# Substitutions in a minibinder for a transglutaminase-like protein

The target is a transglutaminase-like domain-containing protein from Bacteriovoracales.

Target sequence: MKIESTLEFFLNQLKEKNMGELELVEYLYSYVRDEIKFDFLPGIDDVTAGEVFTIGRGQCNNKTILFYEMLNYFNFNVRARFSTIDKFIQRGFFPRLMMWIAPDEIGHSWIEVELNGKWIQLDGYINDQLLFKGAMIMNKKRNWKTGHSVADSECGASTDFSMNNDKFVQMEAVKTDFGATRDVMTYVRSSKNPNKVNPMKKLAYLCLLPIIRRRVVQIRELARD

Starting binder sequence: MSDDELTFGALVLFIKTFSKYSGISPELLAKLFLLLIKIDEEDDDDDDDEDDDDYYEKVKRKIEKYLGLNEEEVDKFFEKLKKL

Here is the predicted structure of the unmutated complex.
Amino acid sequence: MKIESTLEFFLNQLKEKNMGELELVEYLYSYVRDEIKFDFLPGIDDVTAGEVFTIGRGQCNNKTILFYEMLNYFNFNVRARFSTIDKFIQRGFFPRLMMWIAPDEIGHSWIEVELNGKWIQLDGYINDQLLFKGAMIMNKKRNWKTGHSVADSECGASTDFSMNNDKFVQMEAVKTDFGATRDVMTYVRSSKNPNKVNPMKKLAYLCLLPIIRRRVVQIRELARD
Amino acid sequence: MSDDELTFGALVLFIKTFSKYSGISPELLAKLFLLLIKIDEEDDDDDDDEDDDDYYEKVKRKIEKYLGLNEEEVDKFFEKLKKL
Repeated sequence: MKIESTLEFFLNQLKEKNMGELELVEYLYSYVRDEIKFDFLPGIDDVTAGEVFTIGRGQCNNKTILFYEMLNYFNFNVRARFSTIDKFIQRGFFPRLMMWIAPDEIGHSWIEVELNGKWIQLDGYINDQLLFKGAMIMNKKRNWKTGHSVADSECGASTDFSMNNDKFVQMEAVKTDFGATRDVMTYVRSSKNPNKVNPMKKLAYLCLLPIIRRRVVQIRELARD
Repeated sequence: MSDDELTFGALVLFIKTFSKYSGISPELLAKLFLLLIKIDEEDDDDDDDEDDDDYYEKVKRKIEKYLGLNEEEVDKFFEKLKKL
């Protein structure tokens, strides 16, 4: 079965459950949040929704791509907003030298969906709940406002779904807003995506990926203690 | 392909390519890269208040000590790495 057809089959089966509109959005949000574990992939951002679904892991742009496609399948008025984010969102996972050579701002995205006539901004699906809990523990220990895939705020970061545009996990660290699109994979593959790296940087990333993934697991395990 | 096979293949290719880019020998680059990974993994989590400049001065001094390089050689490596 093709990767795209596996996701389409899942969504078609879900359609037959006849869920209400808000119930469906919350279900998909929670699915992307917790069934698709936060992690880094060899393909960086150039990973399709079907691939992310099958792999069951991804970082912010990977999970945004999947969530966009799921919502679009059900004909929600959805768009992906692209931006830059403070590179410190990745600290704690990436080696310090790699953080040092990285640009100060990296590519980022989140979902906007129109529900009941109101545009709702959602980013809480990016972090699974175990990773979020572990990140908050470690960030507090290190006195970090931003790190381990979380940007805390005065009101507190949260993975909860909310209709009130008031619960976020990374929004506080967002820097430059590039606008929204409905051509998500075209944008990700374009020269406009700040996360397009030269071959040397990609090789460095691939060399370090096992270390980075181990650190993601370690933070998630911290929540289980 | 296993994670170990992917990492080793990526490491070999990175060292070969960076050697051509930087003019630093593949043997020295292998030692530098492995030392840097070790330094990062042994970096205890408690000194997050450390200034990045202070941290990289400590790393540079460790490279000078363990690999017998002078300051100019270490600065060349970091200059090339940063321009990557």

All structures and binding outcomes here are computed predictions, not measurements.

## Step 1: D43E/Y55M/F78L/L84F

Does this variant bind more tightly than its parent sequence, the starting binder?

Prediction: No, less tightly.

Binder L84 rests against target M200 and K201, whereas F84 keeps only M200. Binder positions 43 and 50 lose salt bridges to target R96, although M55 adds target W100 and L78 retains target L97. No single substitution can be blamed, and none is kept.

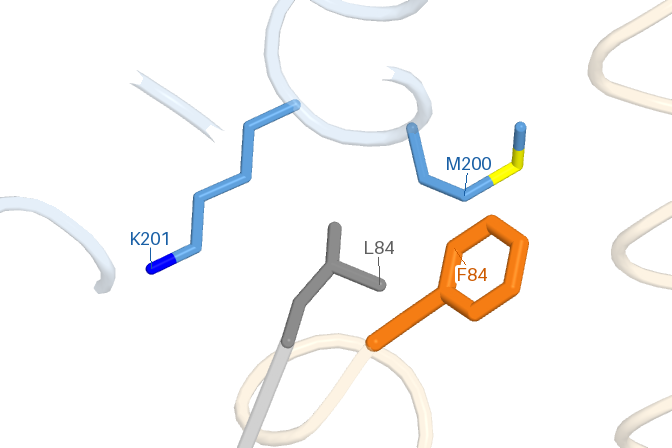
L84F beside target M200 and K201, with the old side chain gray, the new one orange and target residues blue. Only one of the repeated predictions is pictured each time, with dashes for its possible hydrogen bonds; the discussion ignores those that don't recur across predictions.

## Step 2: D48T

Does D48T compromise recognition of the target?

Prediction: No, recognition is essentially unaffected.

Aspartate and threonine in this binder loop both lie against target R142, suggesting that the negative charge is dispensable. The parent sequence keeps D48.

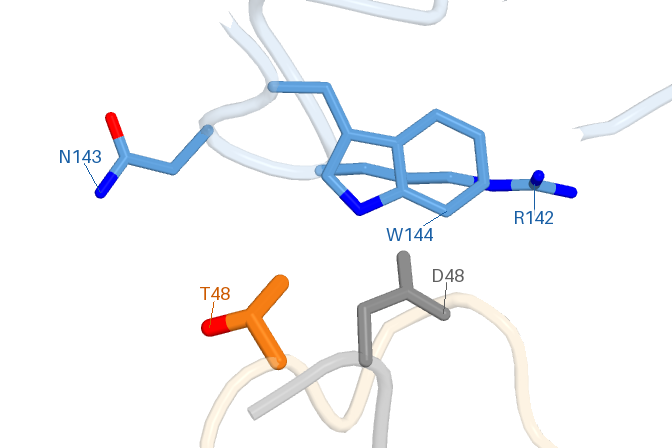
D48T with target R142, N143 and W144.

## Step 3: A10K

Does A10K outperform the parent sequence in binding?

Prediction: It does not; performance is on par.

In binder helix 1, lysine keeps alanine's contact with target L206 and adds L203, while binder T7 and L11 lose target C207. The gain and losses may cancel. A10 stays.

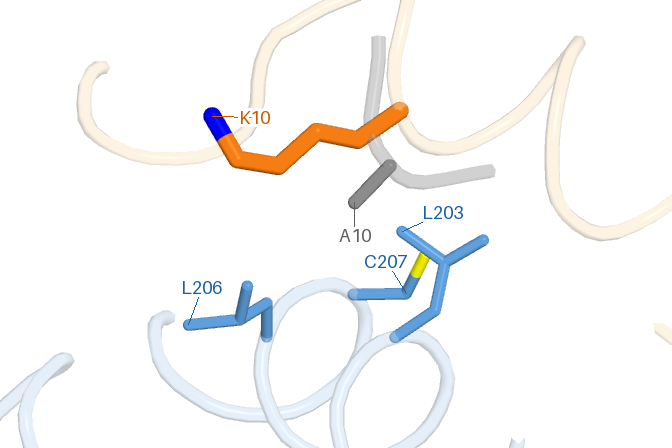
A10K with target L203, L206 and C207.

## Step 4: L84K

If only variants that improve binding are worth making, does L84K qualify?

Prediction: It doesn't; binding drops sharply.

The binder's terminal leucine sits against target M200 and K201, but lysine only grazes target N198 and K201. Lost hydrophobic packing is a likely cause, perhaps compounded by placing one positive charge near another. L84 stays.

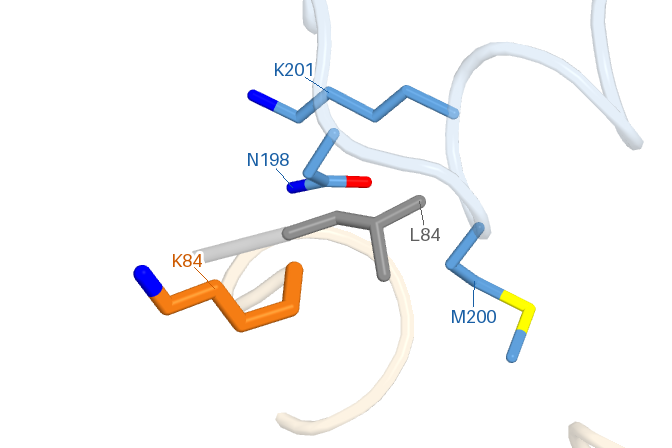
L84K with target N198, M200 and K201.

## Step 5: A10G/I37L/E50G/L81N

Does this variant bind more tightly than the parent sequence?

Prediction: No, far less tightly.

In the parent sequence, A10 meets target L206, I37 skims target L208 and I211, E50 pairs with target R96, and L81 covers target L97 and I101. The variant cannot be placed reliably, so its contacts are unknown. Glycine may destabilize helix 1, and asparagine may suit the hydrophobic patch poorly. The set is dropped.

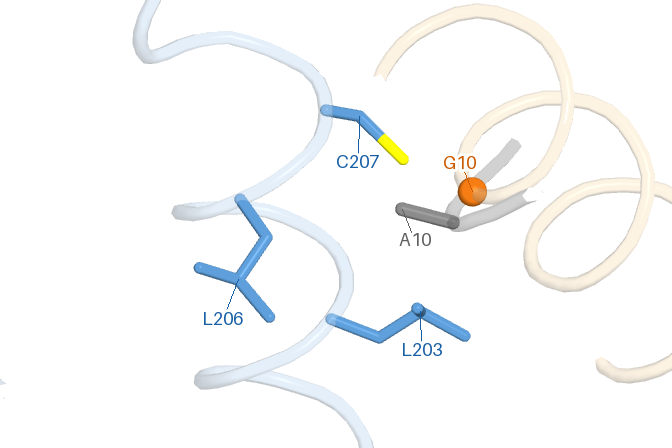
A10G with target L203, L206 and C207.

## Step 6: D3G/T17Y/D43Y/F78I

Do these substitutions compromise recognition?

Prediction: No, recognition is about the same.

Binder Y17 keeps threonine's contact with target M200, and position 78 shifts from target L97 to W100. G3 loses a faint contact with target R213, and Y43 gives up the salt bridge to target R96. That bridge seems expendable, unless another substitution compensates. The parent sequence stands.

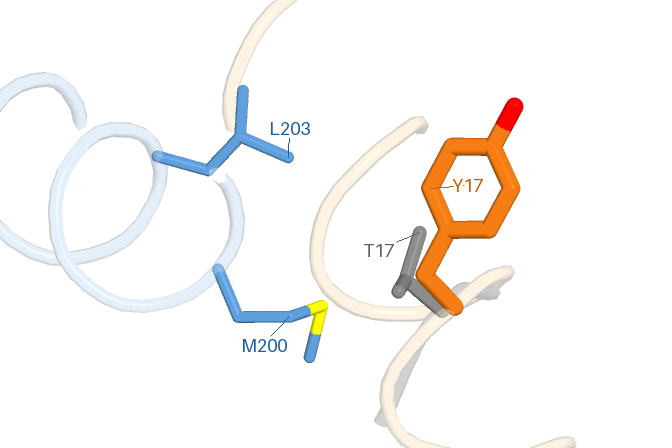
T17Y with target M200 and L203.

## Step 7: A10V

Does A10V outperform the parent sequence in binding?

Prediction: No, the two are on par.

Binder position 10 trades target L206 for L203, and binder T7 loses target C207. As with lysine, extra bulk appears tolerated without benefit, so A10 stays.

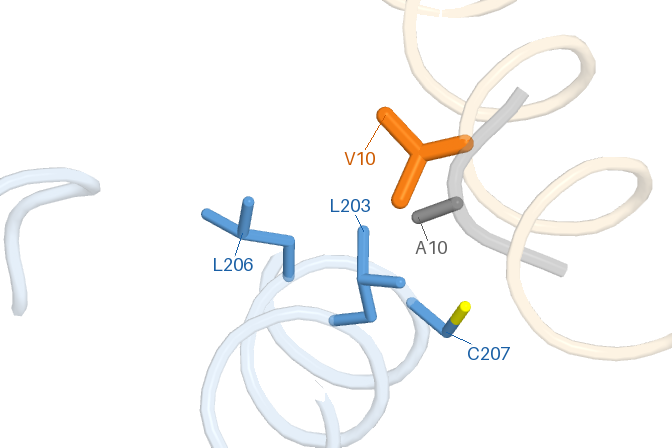
A10V with target L203, L206 and C207.

## Step 8: T7A

On a budget reserved for improved binding, does T7A qualify?

Prediction: It qualifies; binding goes up.

In binder helix 1, alanine meets target C207 and P210 just as threonine does, while binder Y56 loses target L97. These contacts do not explain the gain. Alanine's smaller size, nonpolar character and greater preference for helices may contribute. T7A joins the parent sequence.

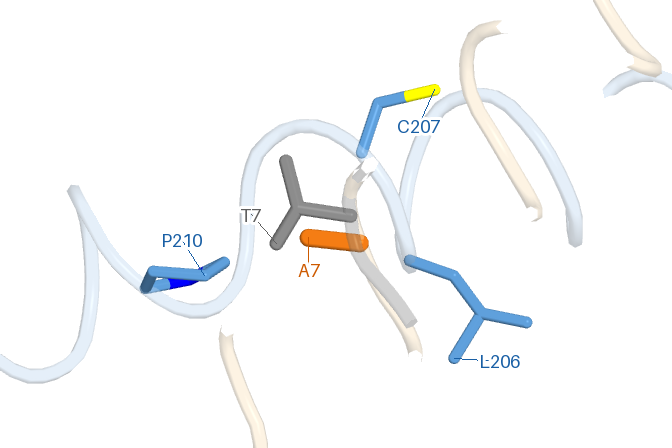
T7A with target L206, C207 and P210.

## Step 9: F14R

Does F14R bind more tightly than the new parent sequence?

Prediction: No, much less tightly.

F14, in binder helix 1, spans target M200, L203 and A204. With arginine, no dependable binding arrangement emerges. This nonpolar patch probably needs hydrophobic cover and offers little to offset burying a charge. F14 stays.

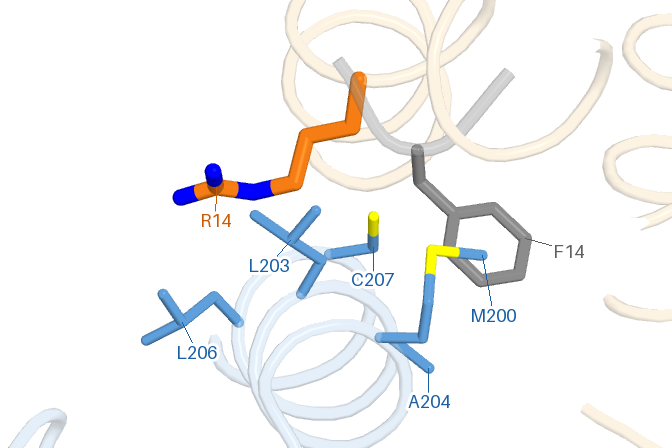
F14R laid onto the parent sequence's pose, with target M200, L203, A204, L206 and C207.

## Step 10: A7L/D48E/D52Y/K82F

Does this combination compromise recognition?

Prediction: Yes, recognition is severely compromised.

Binder L7 keeps target P210 but exchanges C207 for L206 and L209. Binder E48 loses the hydrogen bond that D48 now makes to target W144. Binder Y52 and F82 retain target W100 and add F88 and I101, respectively, so new contacts do not guarantee improvement. Leucine may be too bulky at position 7, though its effect is not isolated. Nothing is kept.

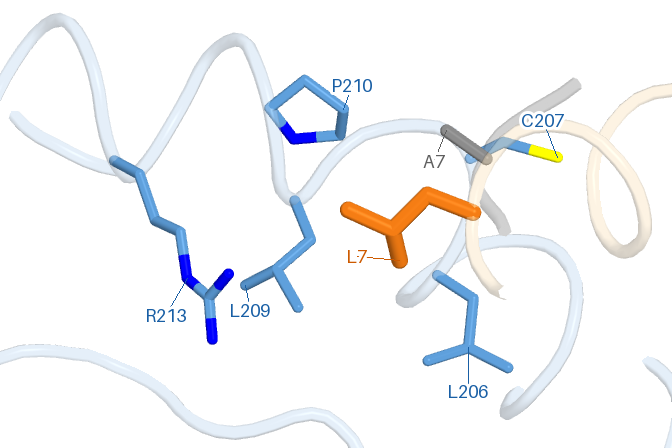
A7L with target L206, C207, L209 and P210.

## Step 11: D3N/F14M/T17I/D43E

Does this variant outperform the parent sequence in binding?

Prediction: No, it underperforms by a wide margin.

Binder M14 preserves phenylalanine's contacts and adds target C207, while I17 stays on target M200. Binder N3 and E43 lose salt bridges to target R213 and R96, respectively. Weaker charge pairing or the loss of a rigid aromatic ring could be responsible. The set is dropped.

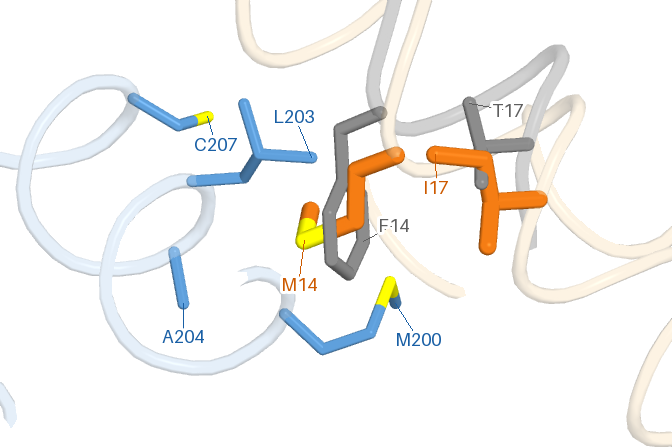
F14M/T17I with target M200, L203, A204 and C207.

## Step 12: L36F/D40W/D43A/Y56D

If better binding is the requirement, does this variant qualify?

Prediction: It doesn't; binding falls steeply.

D40, in binder helix 2, touches target P95, hydrogen-bonds to the R96 backbone and forms a salt bridge with R215. Tryptophan only leans against target R96 and L97. Binder A43 also loses its bridge to target R96, while F36 keeps target L97 and D56 adds a hydrogen bond to target W100. Losing D40's polar network is a plausible cause, even though binder D44 picks up target R215. The parent sequence stands.

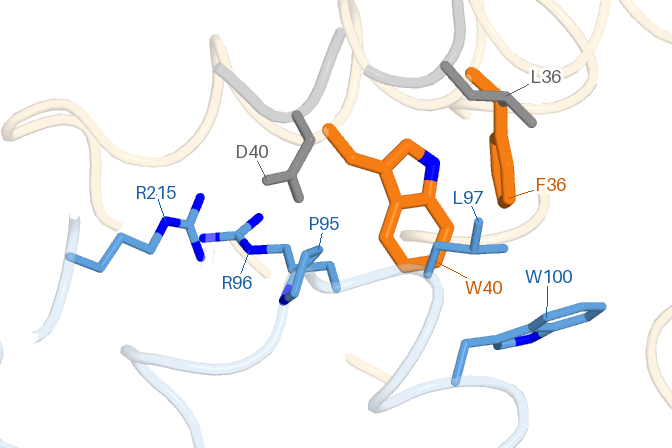
L36F/D40W with target P95, R96, L97, W100 and R215.

## Step 13: A7V/T17W/I37F/D52V

Does this variant bind more tightly than the parent sequence?

Prediction: No, far less tightly.

Binder V7 keeps target P210 but loses C207, and W17 extends from target M200 to P199 and L203. Binder positions 37 and 52 stay on target I211 and W100, respectively. As in step 10, enlarging A7 may spoil a close fit, but the other substitutions could also matter. None is kept.

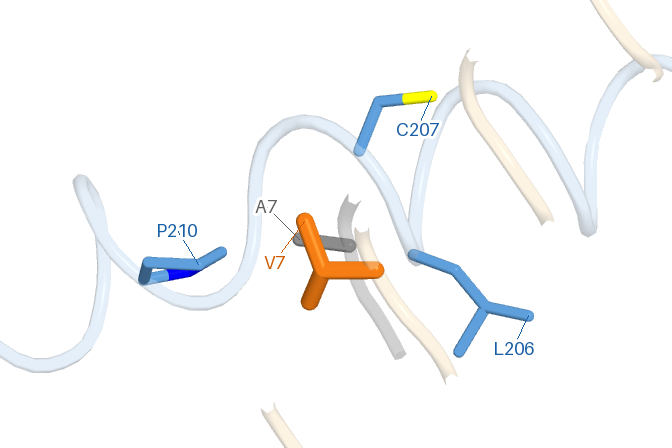
A7V with target L206, C207 and P210.

## Step 14: L36F/D44Q/Y55F/L84M

Do these substitutions compromise recognition?

Prediction: No, recognition improves.

Binder Q44 lies against target R215, whereas D44 has no lasting partner. Binder F36 and F55 keep target L97 and R96, respectively. Binder M84 holds target M200 and K201 but loses a backbone hydrogen bond to N198, and binder Y21 gains target M200. Better packing may explain the result, though the credit cannot be divided. All four substitutions enter the parent sequence.

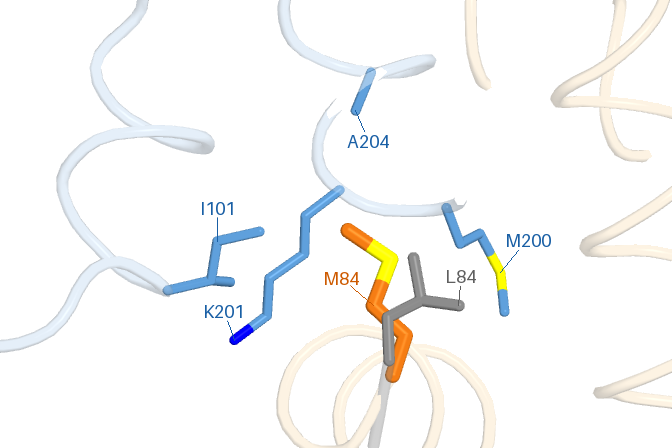
L84M with target I101, M200, K201 and A204.

## Step 15: F78R

Does F78R outperform the updated parent sequence in binding?

Prediction: No, it underperforms.

In binder helix 4, position 78 moves from target L97 to W100. Binder F33 and I37 gain target L97, but D43 and D52 lose their salt bridges to target R96. Isoleucine makes the same move in step 6 without a net penalty, so arginine's charge or the wider rearrangement is the likelier problem. F78 stays.

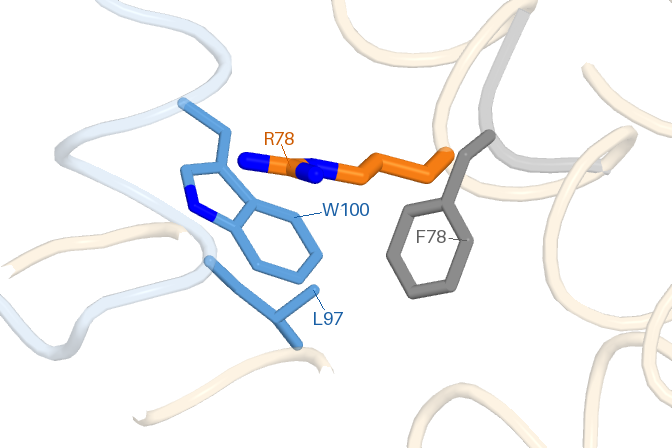
F78R with target L97 and W100.

## Step 16: F33H/E50M/D51S/E57M

With funds only for stronger binders, does this variant qualify?

Prediction: It doesn't; binding is flat.

Binder H33 loses phenylalanine's contacts with target C207 and L208. Binder M50 keeps a backbone hydrogen bond to target R96, which needs no particular side chain, and S51 adds another. Position 57 has no stable partner either way. The effects may balance, and the parent sequence stands.

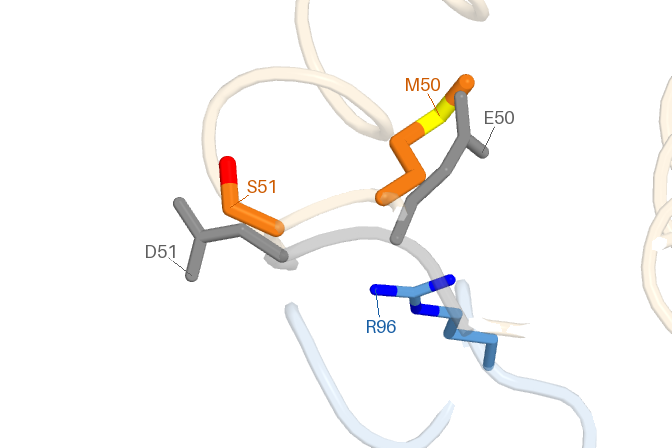
E50M/D51S with target R96.

## What the predictions favor

The best design is T7A/L36F/D44Q/Y55F/L84M, predicted to bind far better than the start, with a confidently modelled interface.

Final sequence: MSDDELAFGALVLFIKTFSKYSGISPELLAKLFLLFIKIDEEDQDDDDDEDDDDFYEKVKRKIEKYLGLNEEEVDKFFEKLKKM

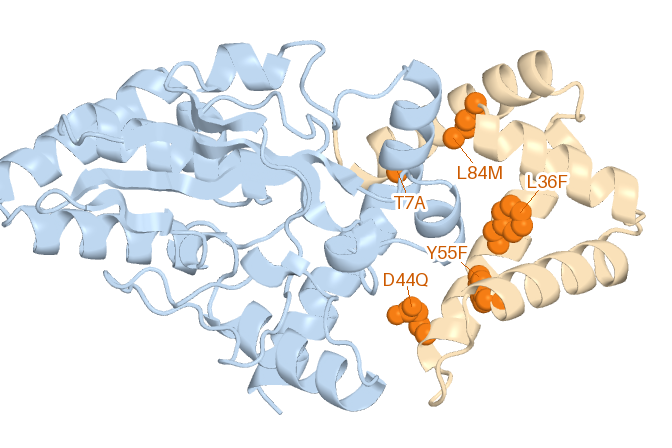
The final complex, with the target pale blue, the binder pale orange and side chains that differ from the start as orange spheres.

The predictions favor a largely nonpolar binder face along the target helix from M200 to P210. Keep small alanine at binder position 7, phenylalanine at 14, and methionine or leucine at 84. Single substitutions show that each of these positions matters. Hydrophobic binder F36, F78 and L81 cover a second patch around target L97.

Around these patches, acidic binder D3, D40, D43 and D52 pair with target R213, R215 and R96, and binder Q44 rests against R215. Their individual value is less certain, because they change only in combinations. Binder positions 10 and 48 tolerate some variation.

Avoid positive charges at binder positions 14, 78 and 84, and be cautious about enlarging A7 or replacing D40 with a bulky nonpolar residue.